# Fitting a minibinder to a Leucobacter Fe-S oxidoreductase

The target is an Fe-S oxidoreductase from Leucobacter, possibly a single domain of the full protein. Its site combines a face of beta strands with neighbouring loops and an aspartate-rich tail.

Target sequence: MQLGTRWRVGQPPHASVPGALLPLIAAAERQHPEASAWTLTWLEGRPRCALDDLLLVTLDGTESLRASADAPDEDDDDWLS

The binder is a helical miniprotein of 86 residues.

Starting sequence: SNFYYENMSLEDLYYQFKWILRGYGKLHGMPYKKYIKMAKKAVKKGDLKTLEILRIFFAKLAKKTGSKDVRNLADIVEVLIEKLRQ

Here is the predicted structure of the unmutated complex.
Amino acid sequence: MQLGTRWRVGQPPHASVPGALLPLIAAAERQHPEASAWTLTWLEGRPRCALDDLLLVTLDGTESLRASADAPDEDDDDWLS
Amino acid sequence: SNFYYENMSLEDLYYQFKWILRGYGKLHGMPYKKYIKMAKKAVKKGDLKTLEILRIFFAKLAKKTGSKDVRNLADIVEVLIEKLRQ
């Protein structure tokens, strides 16, 4: 069963993260020392690792999220803010 | 399934919910952001009735489509309801 997870920048990625993504994750952390957390989600059997709201890492490569036409909401606050 | 999400913080549940929905872009004809706004508003207000409507909607959609990812959305909302009852 493919379930998402979260981990902090600097921690080893969760064991379920496909090995092919690990170099991209390491490179993204070097590019963004300000970043704090990764979110792994699975969609249609495909892994997606988001670094905060900055980058999305997939098997197809790395996509910047800040310039996206359907960019995320202006705040990153969760349900409690 | 629910045991897994029950051990997540509210913050972790939010990012799981958000990123599954964003991966679709639109789901059942609605932009993903509308689902996120509806759920955020309901959680902030403790509006369990709206969350139950949303849970049932995702559960029915998951059954109709066979989508495991939409089932995960329903499971996350179910856990949100349980946490708010506590």

At the start, binder helix 2 lies against target strand residues R6, T39, T41, L43 and A50. Helix 3 meets the target's tail around A71 and W79, while helices 1 and 5 add further contacts.

Each candidate is made from the best design so far, called the reference, and compared with it. All structures and effects on binding are computed rather than measured.

## Helices 2 and 3 against the strands and tail

The predicted effect of Y15N with A39M on binding is strongly negative. In the reference, binder Y15 rests against target R6, and binder A39 against target W79. The candidate has no reliably modelled position on the target. Losing an aromatic ring beside arginine could be costly, as could crowding the tryptophan, but these effects cannot be separated.

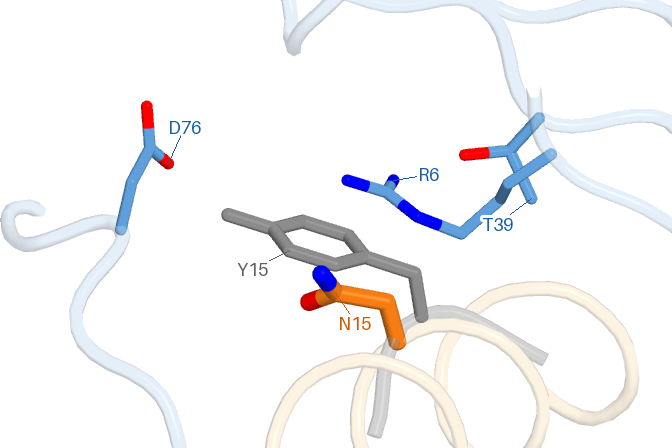
Y15N laid onto the earlier pose near target R6, T39 and D76, with the old side chain gray, the new one orange and target residues blue. These views use one predicted model apiece and draw its polar contacts as dashes; some don't hold up in repeat predictions, and the text doesn't count them.

Versus the reference, W19F with I76M is predicted to bind better. The smaller ring at binder position 19 keeps target T39 and A50 but gives up T41 and L65, and binder R22 now meets L65 and hydrogen-bonds to its backbone. Some contacts lapse, including a salt bridge from binder K18 to target D76. Binder position 76 has no lasting target contact before or after, though it could contribute indirectly. Both mutations are carried forward.

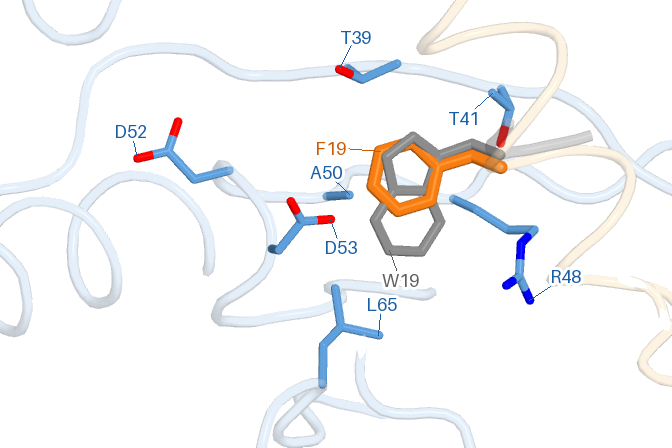
W19F among target T39, T41, A50 and L65.

K33R is worth a look, because it leaves predicted binding about the same. Arginine keeps the salt bridge to target D73, but loses lysine's contact with target D70 and its hydrogen bond to the A71 backbone. Those contacts appear dispensable, and the reference stays.

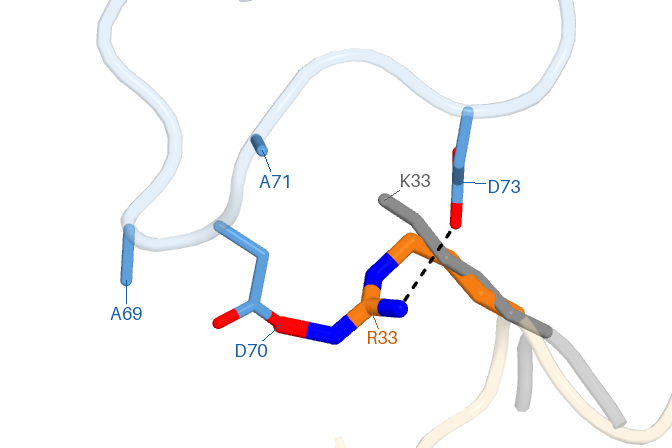
K33R beside target D70, A71 and D73.

## The middle of helix 2

Were the binder to take on Y4D and F19P, the expected result would be a large loss of binding. Binder Y4 touches target L3 and bonds to the G4 backbone, while binder F19 covers target T39 and A50. No dependable pose emerges without them. Proline tends to break helices, although Y4D may share the blame.

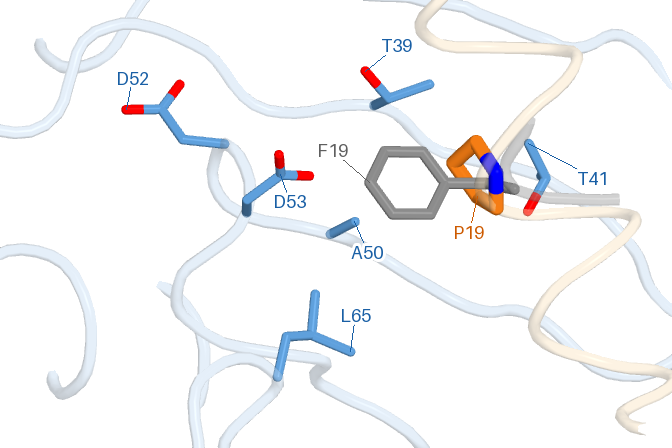
F19P near target T39, T41 and A50.

The computed effect of F19D alone is negative. Aspartate only grazes the patch around target T39 and A50, and binder R22 trades its bond to the target L65 backbone for a salt bridge with D53. A short, charged side chain is probably a poor cover for these methyl-bearing residues.

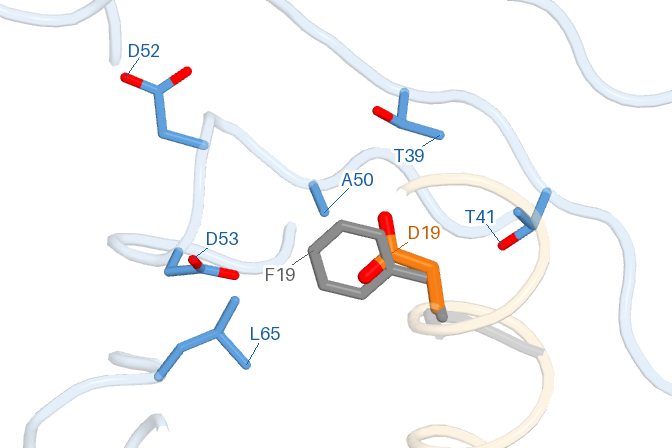
F19D facing target T39, T41 and A50.

Compared with the reference, Y14F binds worse in the prediction. Only a hydroxyl is removed, yet the ring loses its hold on target W79, as do binder F17 and L80. The hydroxyl may help arrange the tail against this group of side chains.

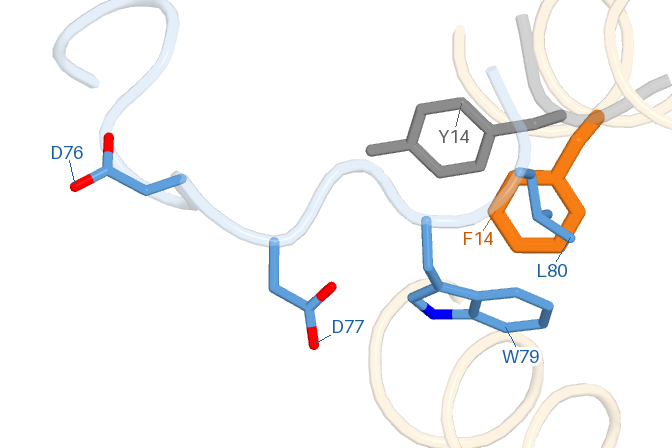
Y14F near target D76, D77 and W79.

F19M with L80F is instructive, because it impairs modelled binding. Methionine still reaches target T39 and A50, but binder positions 80 and 17 both lose target W79. The cost could come from that disturbance, from swapping a rigid ring for a flexible chain, or from both.

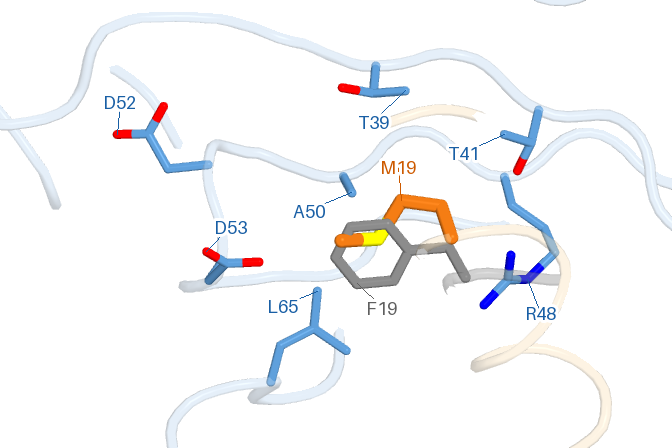
F19M near target T39, A50 and L65.

If the binder took on K18M and F19M, predicted binding would fall. Binder position 18 loses its charge and its salt bridge to target D53. Binder M19 keeps target A50, shifts from T39 to T41 and makes a backbone hydrogen bond to R48, while binder I20 loses target T41. Both candidates with M19 fare worse, though neither isolates it.

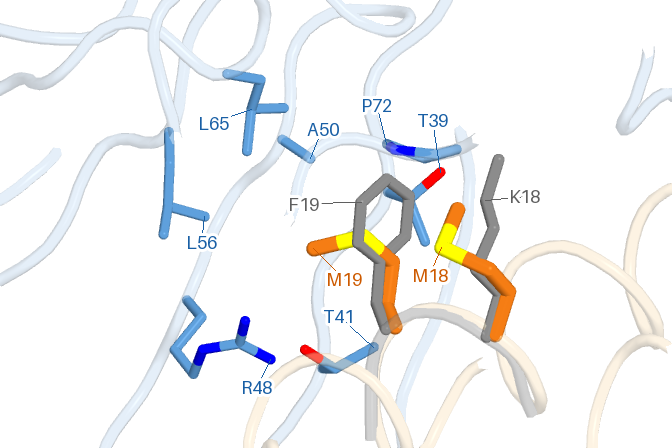
F19M and K18M with target T39, T41, R48 and A50.

The effect of I20R on computed binding is negative. Arginine lies against target T41 as isoleucine does, and binder K44 even gains target W79, so the contacts do not explain the loss. One possibility is the cost of partly burying a charge.

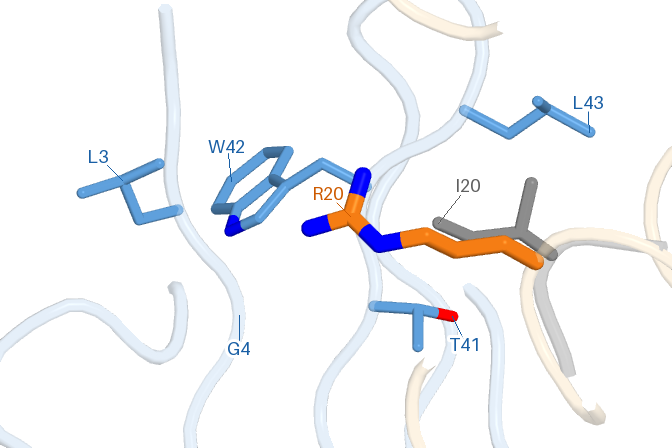
I20R beside target T41, W42 and L43.

## The edge at target L43 and the acidic tail

Versus the reference, Y24H is predicted to bind better. Both rings sit against target L43, and no contact change accounts for the gain. H24 joins F19 and M76 in the new reference.

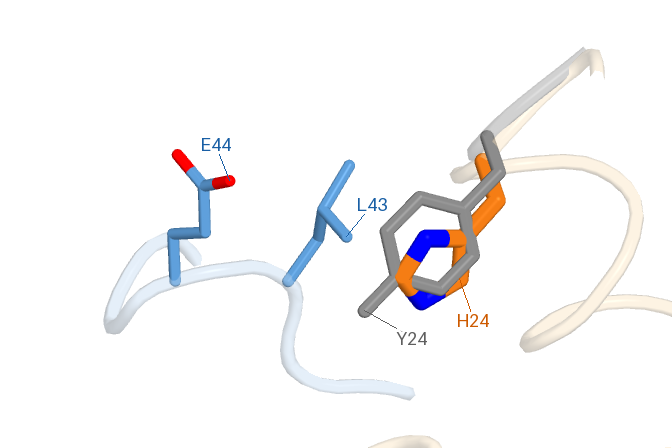
Y24H beside target L43 and E44.

L10V with K40E deserves a look, because it hardly moves predicted binding. Binder position 10 lets go of target W79 and L80, and binder position 40 loses target D75, D77 and W79, plausibly because glutamate repels the acidic tail. The pose shifts, however, bringing binder R22 into a salt bridge with target E63 and binder L27 against target E44. These gains may offset the losses. Neither mutation is kept.

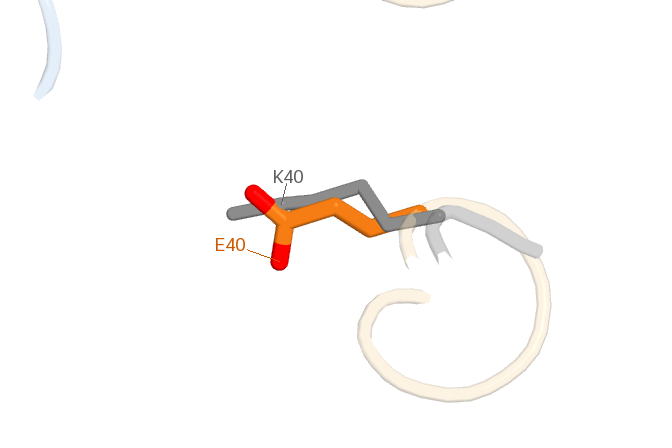
K40E with the old binder laid onto the new pose and no target residue close enough to draw.

Were the binder to adopt E6Y and K33M, the result would be a predicted improvement. Binder position 6 has no stable target contact either way, whereas binder M33 settles on target A71, which lysine only brushes in the reference. Binder L27 and H28 also engage target E44, while some contacts with target D78 and W79 fade. Neither mutation can be credited alone, and both enter the reference.

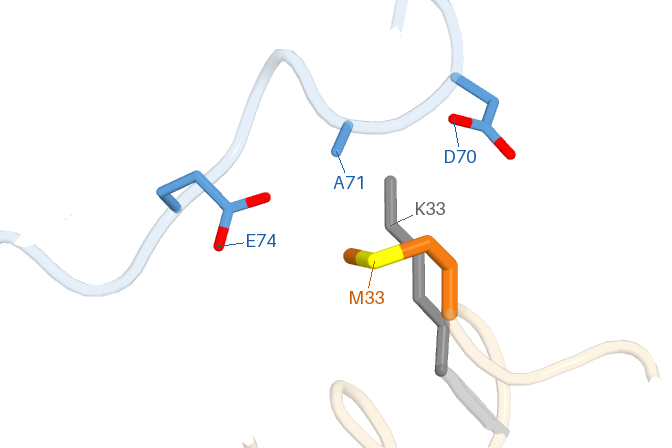
K33M near target D70, A71 and E74.

The modelled effect of H24Y with D69E is neutral. Either ring at binder position 24 now only skims target L43. Binder E69 behaves like aspartate, touching target L43 and bonding to the E44 backbone despite the nearby like charge. Histidine's earlier advantage may depend on its surroundings, or D69E may mask it. The reference is unchanged.

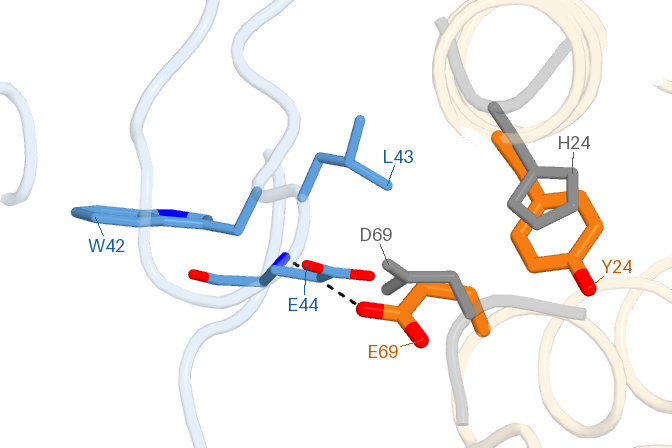
D69E and H24Y around target W42, L43 and E44.

## The strand face and target W79

Against the reference, Y14L with F19L is expected to bind far worse. The binder's rings against target W79 and against T39 and A50 both become branched aliphatic chains, and no trustworthy pose results. Hydrophobic character alone seems insufficient at one or both positions.

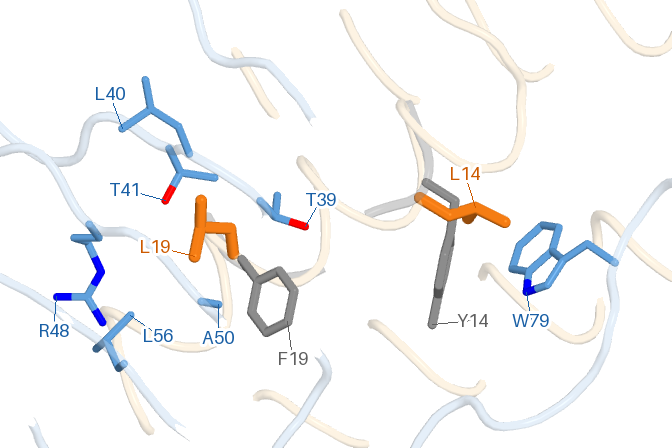
F19L and Y14L laid onto the earlier pose near target T39, A50 and W79.

Y32K with K40I is worth examining, because it sharply impairs predicted binding. Binder position 32 loses a faint contact with target D70. Binder position 40 gives up target W79 and a salt bridge to D75, merely grazing E74. Binder R22 and H28 also release target L65 and E44, respectively. Since the earlier candidate with K40E holds level, losing that lysine may not be the whole explanation.

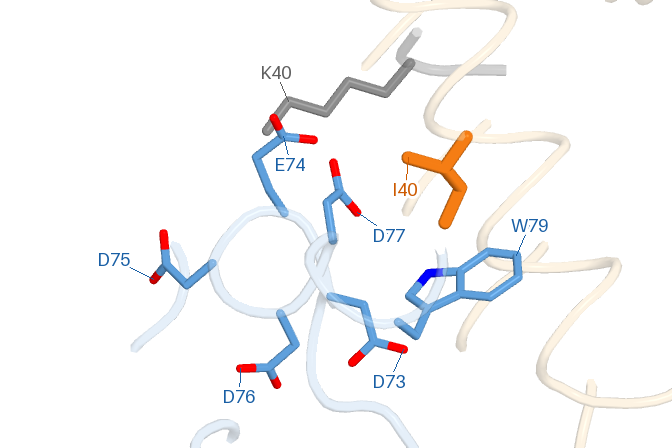
K40I near target E74, D75 and W79.

Were the binder to take on F19L alone, the computed result would be a large loss of binding. With the ring over target T39 and A50 gone, the binder cannot be placed with confidence. This mutation could therefore account for the earlier double-leucine result by itself, and it suggests that the patch needs a broad, flat side chain.

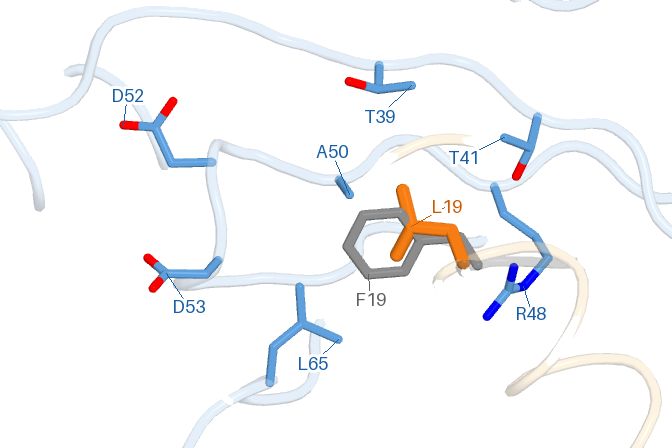
F19L near target T39, T41 and A50.

## Around target E44 and A71

The predicted effect of L27T with M33L is neutral. Binder T27 only brushes target L43 and E44, where leucine rests on E44, and binder position 33 loses target A71. Neither contact appears essential, and the reference stands.

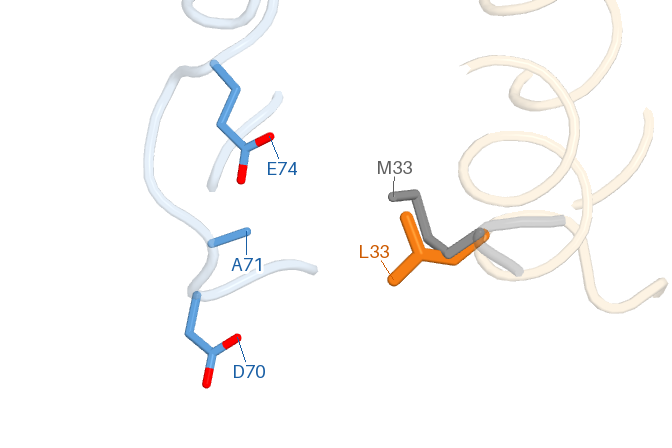
M33L near target D70, A71 and E74.

Versus the reference, H24M binds about equally well in the model. Methionine makes fuller contact with target L43 than histidine does, so closer packing here need not bring a gain. The binder keeps H24.

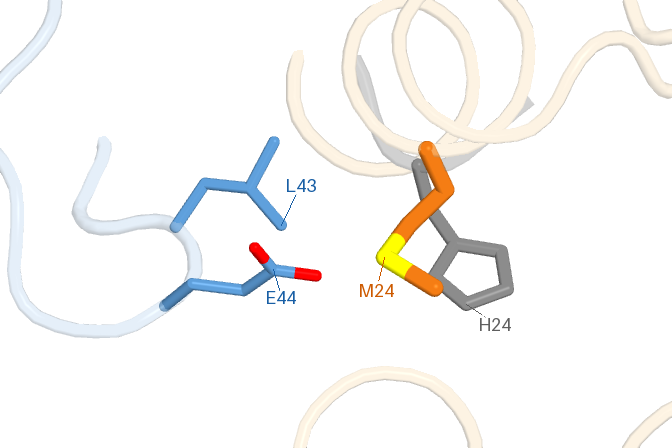
H24M beside target L43 and E44.

D12N with M33E merits a look, because it leaves expected binding level. Binder N12 stays against target R6, with a hydrogen bond replacing the salt bridge. Binder E33 leaves target A71 and sits near the like charge of D70, and binder R22 loses target L65. A new salt bridge from binder K40 to target D73 may compensate. Neither mutation is retained.

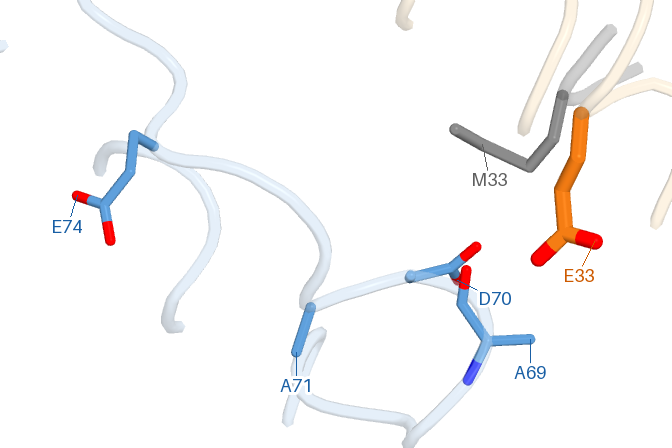
M33E near target D70, A71 and E74.

## The interface as a whole

The best design carries E6Y, W19F, Y24H, K33M and I76M. It is predicted to bind far better than the start, with a confidently modelled interface.

Final sequence: SNFYYYNMSLEDLYYQFKFILRGHGKLHGMPYMKYIKMAKKAVKKGDLKTLEILRIFFAKLAKKTGSKDVRNLADMVEVLIEKLRQ

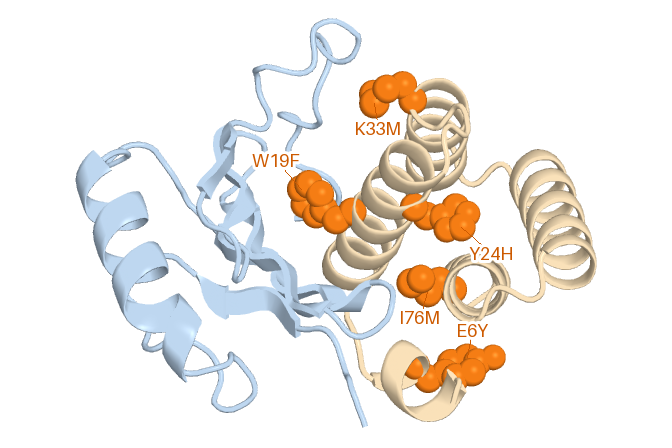
The final complex, with the target pale blue, the binder pale orange and side chains that differ from the start as orange spheres.

The predictions favor an interface built on binder helix 2. The clearest preferences are an aromatic ring at position 19 over target T39 and A50, tyrosine at 14 against target W79, and nonpolar isoleucine over arginine at 20 against target T41. Paired mutations suggest, less firmly, keeping binder Y15 on target R6 and binder K18 opposite target D53. In the final model, binder K40 and K44 complement the acidic tail, although a positive charge at 40 is not always required.

Binder positions 12, 24, 27, 33 and 69 accept some variety. The changes to avoid lie mainly at the centre of helix 2: trading the ring at 19 for an aliphatic, charged or helix-breaking residue, putting arginine at 20, or removing the hydroxyl of Y14 beside the target's W79.